Side-chain changes in a minibinder against ribonuclease VapC

The target was ribonuclease VapC from an Akkermansiaceae bacterium.

Target sequence: MIRCLLDVNVLIALLDAGHAFHQRAHQWWAASSRAWASCPLTENGLVRIMSSTAYSKEDNFSVDDITARLSYFAEHTDHAFWIDDLTVRNTSRFQLSHLISSRHLTNVYLLALAVKNEGQLVTFDQHVPNHSVVGAEPRHLRVI

Starting binder sequence: MLWEELFKVLEKILEKHKRKRRRFVILYRDEDGKDVIMLEIDGEIIYIYEDDDGEIRVRRERRR

Here is the predicted structure of the unmutated complex.
């Protein structure tokens, strides 16, 4: 059984019934081990995006509202918190010369964190450049 | 599977509230290992679950 690091968009899709990929995320989640992880990047990213005016619009979700719902999910599921203890400057973990676009940098980092923790990054992004992460194998990445 | 039946009930409830923006959903397991869906719609909390007789129930409560 492998613990899944949920990227920010997958986590949003699970929690928000209004998300375009809500049904896809839940179909995966229900059939999975339901053992998941978060890290400071994914937790902070979730809260910032869902509480932003661009996302919440007239509903205006507060930081406190989103944080409480994240806490409820973590408390009721098999959750682990993984610290952000990698640096992209470490060439034994990262080969960033292969990274053509900086837009993938966050998922490259998250993939490296999943490799380090012997887990699996779960994402909607079909173009995560796994050659940028030393030791990344197919088992470390799940595109749903 | 039981979660598929719970999710069918969830979809019916979500369809009735498709104009609502504040719809949070969590699928988890209770103390007995049974699947539970918790849905929050505009401050009302709805639980979709299996009772002791194996029947799917919907329980509503107001957010405190």
């Amino acid at each position: 059984m492998i613990r899944c690091l949920l990227d920010v968009n997958v986590l949003i899709a699970l929690l928000d019934a209004g998300h375009a990929f809500h049904q896809r995320a839940h179909q995966w989640w229900a059939a999975s081990s339901r053992a998941w992880a978060s890290c400071p990047l994914t937790e902070n990213g979730l809260v910032r995006i869902m509480s932003s005016t661009a996302y919440s619009k007239e509903d205006n979700f507060s930081v406190d509202d989103i944080t409480a719902r994240l806490s409820y999910f973590a408390e009721h599921t098999d959750h682990a918190f993984w610290i952000d203890d990698l640096t992209v400057r470490n060439t034994s973990r990262f080969q960033l010369s292969h990274l053509i676009s900086s837009r993938h940098l966050t998922n490259v980092y998250l993939l490296a964190l999943a490799v380090k923790n012997e887990g699996q990054l779960v994402t909607f992004d079909q173009h995560v450049p796994n050659h940028s992460v030393v030791g990344a194998e197919p088992r470390h990445l799940r595109v749903i | 599977m039981l979660w598929e039946e719970l999710f069918k009930v969830l979809e019916k409830i979500l369809e009735k509230h498709k104009r609502k923006r504040r719809r949070f959903v969590i699928l988890y397991r209770d103390e007995d290992g049974k699947d539970v869906i918790m849905l929050e719609i505009d401050g009302e909390i709805i639980y979709i679950y299996e009772d002791d007789d194996g029947e799917i129930r919907v329980r509503r409560e107001r957010r405190r």

All structures and outcomes described here were predicted by computation, and none was tested in the laboratory.

1. Making Ile26Met and Glu40Gly together in the starting binder, the initial template, resulted in a large predicted loss of binding. Ile26, on the binder's first strand, had rested against the target's Leu15, Tyr72 and Phe73, while Glu40, on the second strand, had formed a salt bridge with target Arg69. The variant could not be placed reliably on the target, so its contacts were unknown, and the loss could not be assigned to either change alone.

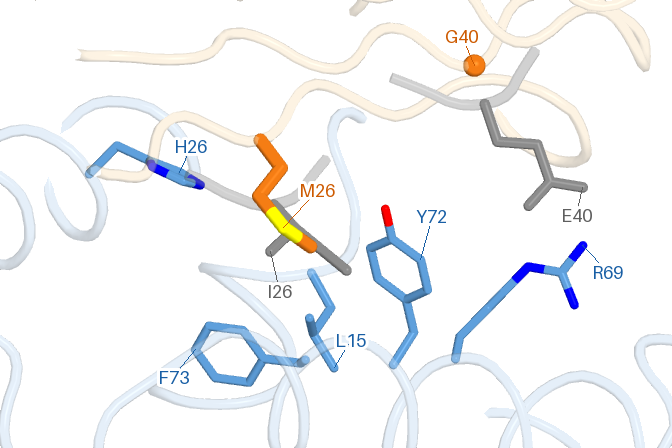
Ile26Met and Glu40Gly laid onto the template's pose, with old side chains in gray, new ones in orange, and target Leu15, His26, Arg69, Tyr72 and Phe73 in blue. These views use one predicted model apiece and draw its polar contacts as dashes; the description keeps to bonds found in a majority of the models.

2. Given Tyr28Ile, the design was expected to fall short of the template in binding the target. Both side chains at this first-strand position lay against target His76, so no lost partner accounted for the result. A flat aromatic ring may have fitted the histidine better than a branched aliphatic group did.

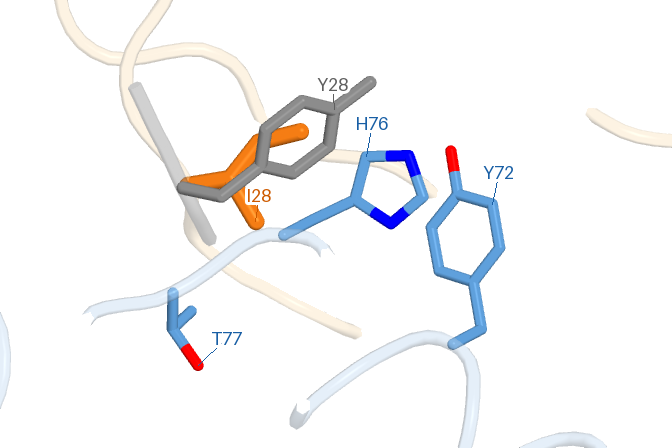
Tyr28Ile beside target Tyr72, His76 and Thr77.

3. The complex with the binder bearing Glu40Gln was predicted to be looser than that with the template. The glutamate's salt bridge to target Arg69 gave way to only a glancing contact. Because glutamine is nearly the same size but neutral, the comparison suggested that the negative charge was what mattered.

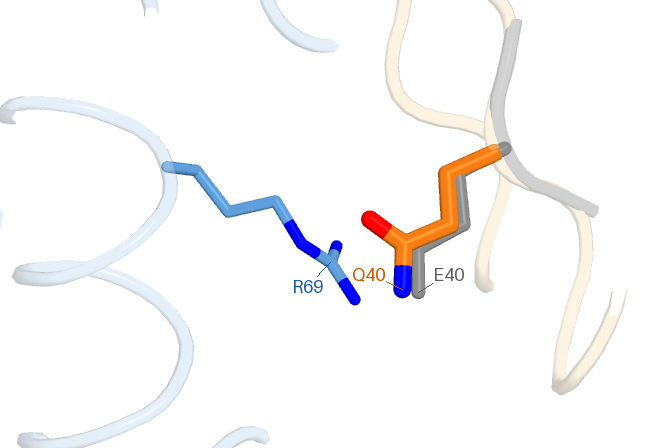
Glu40Gln opposite target Arg69.

4. Leu27Tyr gave a worse binder in the prediction. On the first strand, the leucine had touched target Trp29, Ala30 and Arg34, and its backbone had hydrogen-bonded to Trp29. Tyrosine kept that bond, exchanged Ala30 for His26 and added a hydrogen bond to Arg34. These contacts did not explain the decline, although the large ring may have been awkward to accommodate.

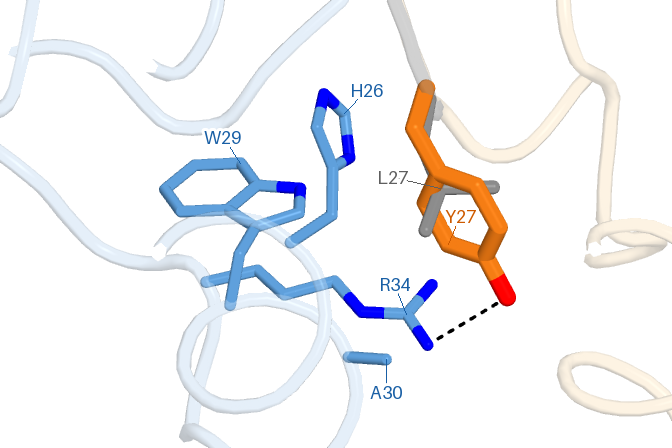
Leu27Tyr among target His26, Trp29, Ala30 and Arg34.

5. The change was Arg29Asn, and its computed effect was a looser hold on the target. The binder's Arg29, on the first strand, had lain against target Arg34 despite their like charges. Asparagine removed the repulsion but only grazed Arg34 and His76. The contact made by the long arginine side chain was perhaps worth more than its charge cost.

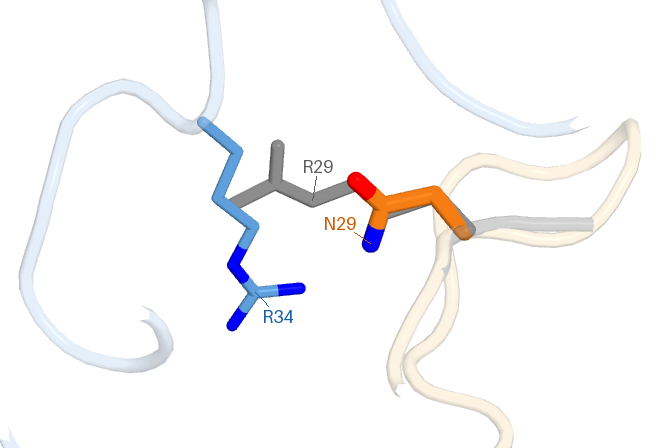
Arg29Asn next to target Arg34.

6. When the binder took on Arg21Tyr, the result was an improvement in predicted binding. This loop arginine had formed a salt bridge with Asp59 in a target loop. Tyrosine lay along both Glu58 and Asp59 and hydrogen-bonded to Glu58. That broader fit apparently outweighed the loss of both the salt bridge and a hydrogen bond from binder Arg22 to the Asp59 backbone. This design became the template.

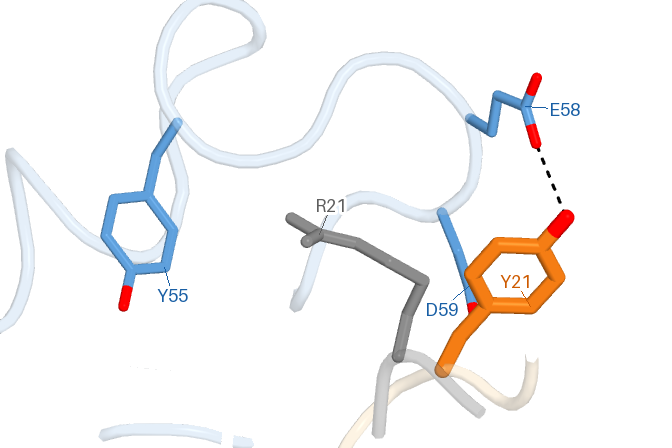
Arg21Tyr with target Tyr55, Glu58 and Asp59.

7. With Tyr21Gln and Tyr28Leu, the design was expected to bind less well than the template. Gln21 still met target Asp59 but no longer engaged Glu58. Leu28 stayed against target His76 but lacked the hydrogen bond to Tyr72 that Tyr28 made in this template. Binder Arg22 gained a bond to the backbone of target Asn60, evidently without making up the difference. Either change, or both, could have been responsible.

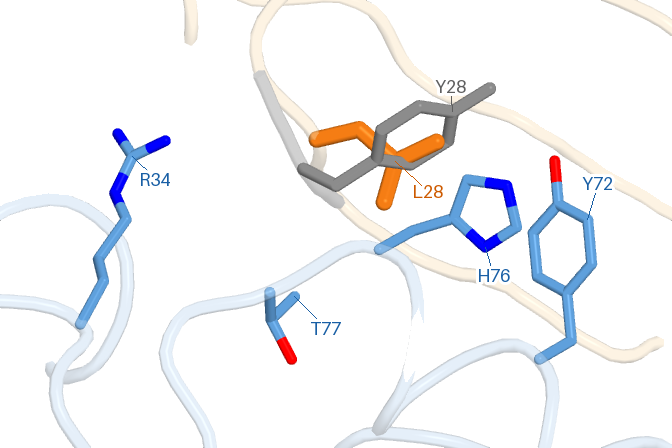
Tyr28Leu with target Arg34, Tyr72, His76 and Thr77.

8. The complex carrying Phe7Tyr and Phe24Ser was modelled as far looser than that of the template. Phe7, on the binder's helix, had touched target His26, and Phe24, on the first strand, had nestled among target Leu15, Met50, Phe61, Ile66 and Arg69. No dependable binding arrangement emerged for the variant. Placing a small polar serine in that largely hydrophobic site seemed the likelier cause, but the changes were not separated.

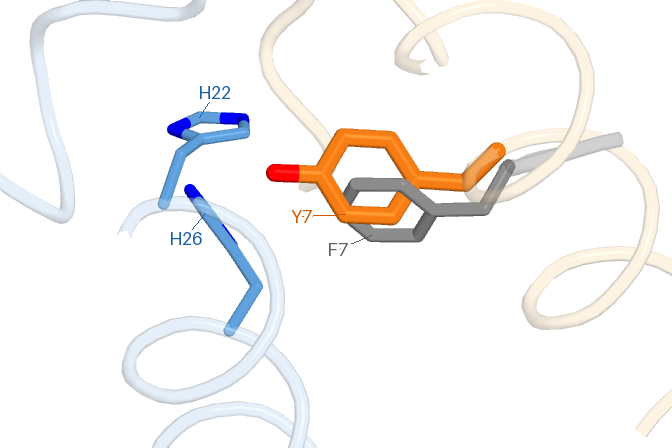
Phe7Tyr laid onto the template's pose, near target His22 and His26.

9. Tyr28Ile, now made alongside Tyr21, gave a far worse predicted binder. Isoleucine remained against target His76 but, having no hydroxyl, could not keep the tyrosine's hydrogen bond to target Tyr72. That bond was probably only part of the explanation, since the same change had also been unfavorable in the starting binder, which lacked it.

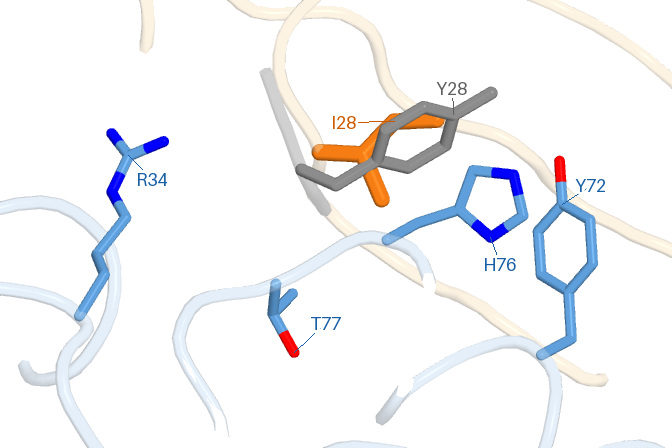
Tyr28Ile near target Arg34, Tyr72, His76 and Thr77.

10. The changes were Trp3Tyr and Leu14Lys, both on the binder's helix, and the computed hold on the target became tighter. Tyr3 retained the tryptophan's contacts with target Gln27 and Ala30 and also reached His26, forming a hydrogen bond. Whereas Leu14 had scarcely reached target Ala17, Lys14 lay against it and bonded to its backbone. Elsewhere, binder Phe7 met target Gln23, binder Arg22 bonded to the Asn60 backbone while nearing the like-charged Arg69, and binder Val25 left His22. The new polar groups may have anchored the helix, though neither could be credited alone. Both changes were carried into the template.

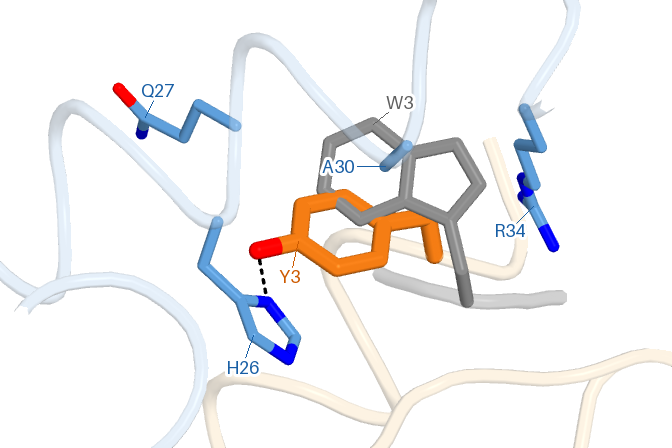
Trp3Tyr with target His26, Gln27, Ala30 and Arg34.

11. Introducing Tyr28Ile into this template led to a large loss of predicted binding. The local contact with target His76 survived, but the binder's helix was less engaged: Phe7 parted from target His26, and Lys14 lost its contact and hydrogen bond with target Ala17. Binder Arg23 made a backbone bond to Ala17 instead. The tyrosine may therefore have influenced how the whole binder was seated.

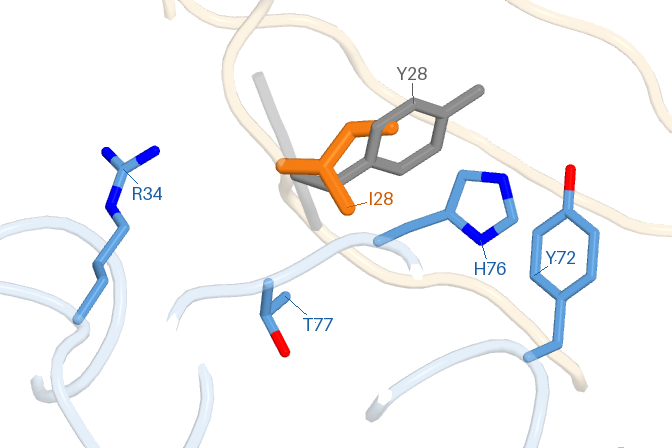
Tyr28Ile shown against target Arg34, Tyr72, His76 and Thr77.

12. Given Leu27Pro, the design was expected to surpass the template in binding the target. Leucine had contacted target His26, Trp29, Ala30 and Arg34. Proline gave up Ala30, Arg34 and the backbone hydrogen bond to Trp29, but stayed against His26 and Trp29 and reached the hydrophobic Leu14 and Phe73. Binder Tyr3 also gained contact with target Trp29, and binder Phe24 with Met50 and Ile66. Although proline usually disrupts strands, its compact ring seemed here to allow closer nonpolar packing. This design became the template.

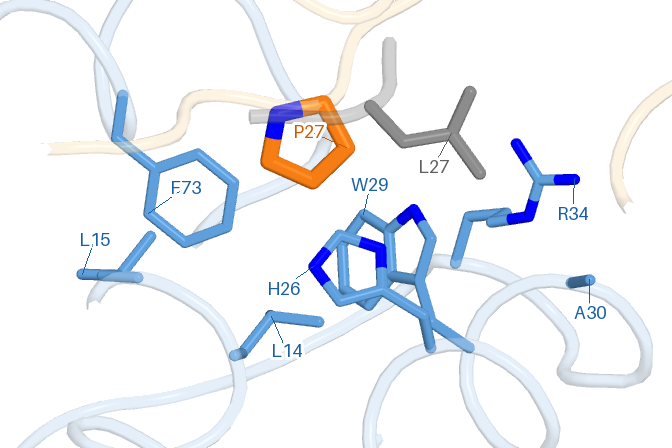
Leu27Pro among target Leu14, Leu15, His26, Trp29, Ala30, Arg34 and Phe73.

13. With Tyr28Ile added to the proline-bearing template, the complex was predicted to be looser. Isoleucine touched target Tyr72 as well as His76, and gains elsewhere included a backbone bond between binder Arg29 and His76. However, the binder's Val25, Pro27 and Arg29 lost contact with target Leu15, Leu14 and Arg34, respectively. The strand seemed to have shifted at the expense of useful packing.

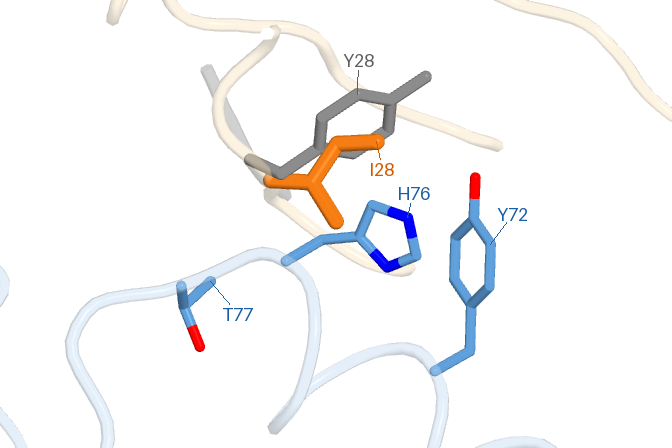
Tyr28Ile facing target Tyr72, His76 and Thr77.

14. Phe24Asn with Glu40Asp produced a much poorer binder in the prediction. Asn24 still met target Phe61 and Arg69 but lost the phenylalanine's hydrophobic partners Leu15, Met50 and Ile66. Asp40 kept the negative charge yet, probably being too short, held neither the salt bridge to Arg69 nor the contact with Phe61. The binder's loop also lost its bonds to target Asn60 and Asp16, while its helix gained hydrogen bonds to target His22. Each change's share of the loss remained unresolved.

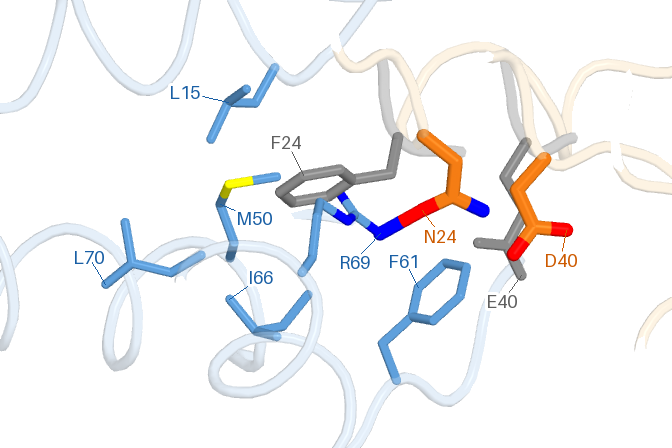
Phe24Asn and Glu40Asp with target Leu15, Met50, Phe61, Ile66, Arg69 and Leu70.

15. The change was Arg22Val, and the modelled hold on the target was far looser. Although close to the like-charged target Arg69, this loop arginine had stretched along Asp59 and Phe61, bonded to the Asn60 backbone and formed a salt bridge with Asp65. The short, nonpolar valine did none of this and made only a backbone bond to target Ala17. Binder Arg19 and Arg23 took over Asp59 and Phe61, while binder Tyr3 and Lys14 lost contacts, suggesting a rearrangement that extended beyond the loop.

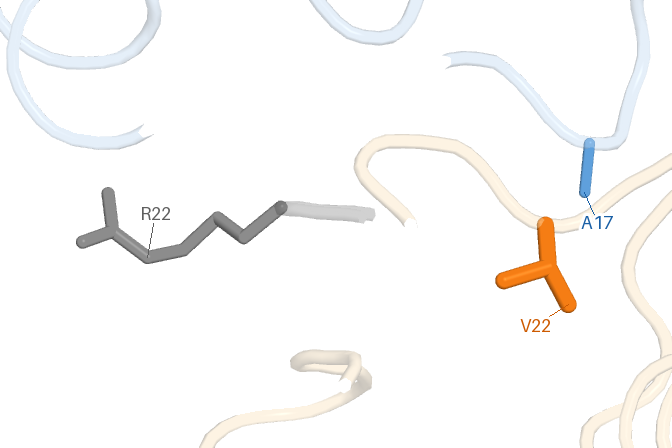
Arg22Val near target Ala17, with the template laid onto the variant's pose.

16. When the binder took on Phe24Leu, the result was a predicted loss of binding. Leucine maintained contact with target Phe61 and Arg69 but did not reach Leu15, Met50 or Ile66. Binder Val25 also left Leu15, and binder Arg22 lost its bond to the Asn60 backbone. Hydrophobicity alone thus appeared insufficient, and the site probably needed the size and shape of the aromatic ring.

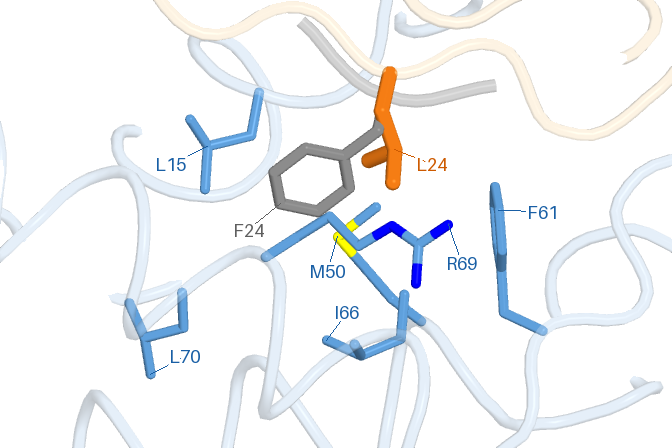
Phe24Leu with target Leu15, Met50, Phe61, Ile66, Arg69 and Leu70.

17. Given Tyr21Lys, the design was expected to fall far short of the template in binding. Tyrosine had leaned on target Asp59, whereas lysine found no stable partner despite the acidic residues nearby. On the binder's helix, Tyr3 lost its hydrogen bond to target His26 and its contact with Trp29, and Lys14 lost its bond to Ala17, although other contacts formed. As with Arg21Tyr, the result suggested that a ring served this position better than a flexible, positively charged chain.

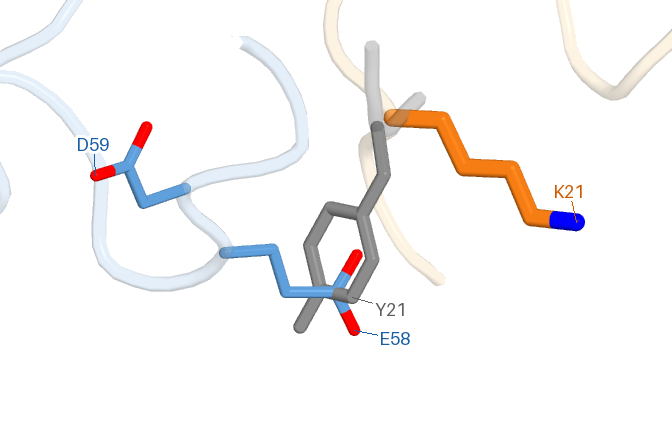
Tyr21Lys beside target Glu58 and Asp59.

The best design overall was design 12, which carried Trp3Tyr, Leu14Lys, Arg21Tyr and Leu27Pro. It was predicted to bind far better than the starting binder, and its interface was modelled with confidence.

Final sequence: MLYEELFKVLEKIKEKHKRKYRRFVIPYRDEDGKDVIMLEIDGEIIYIYEDDDGEIRVRRERRR

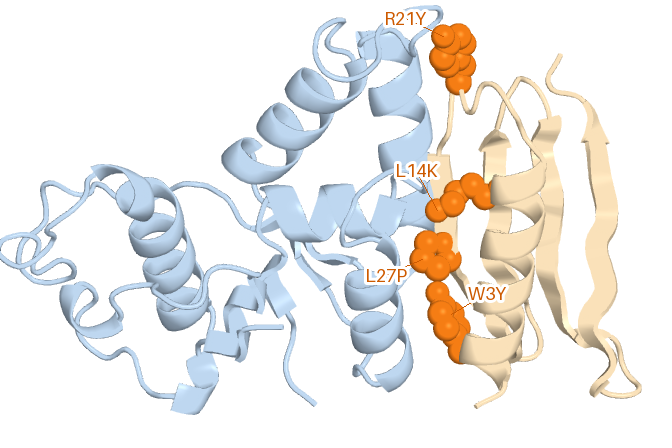
The final complex, with the target in pale blue, the binder in pale orange, and the side chains introduced by Trp3Tyr, Leu14Lys, Arg21Tyr and Leu27Pro as orange spheres.

Taken together, the predictions favored a binder whose first strand supplied closely fitted nonpolar side chains. Position 24 called for phenylalanine in the site formed by target Leu15, Met50, Phe61 and Ile66. Position 27 did best with a compact proline against target Leu14, Trp29 and Phe73, and position 28 with tyrosine against target His76. Binder Val25, bonded through its backbone to target Leu15, and binder Ile26, against target Tyr72 and Phe73, completed this surface, although neither was varied alone.

Around the strand, the predictions favored tyrosine at 21 beside the target's acidic loop, arginine at 22 to reach target Asp65, arginine at 29 along target Arg34, and glutamate at 40 to pair with target Arg69. On the helix, they favored Tyr3 and Lys14 as a pair, hydrogen-bonded to target His26 and the Ala17 backbone. They disfavored smaller side chains at 24, isoleucine at 28, tyrosine at 27, valine at 22 and loss of the charge at 40. Charge alone was an unreliable guide, since both placing lysine at 21 near target acids and removing the like-charge pairing at 29 weakened predicted binding.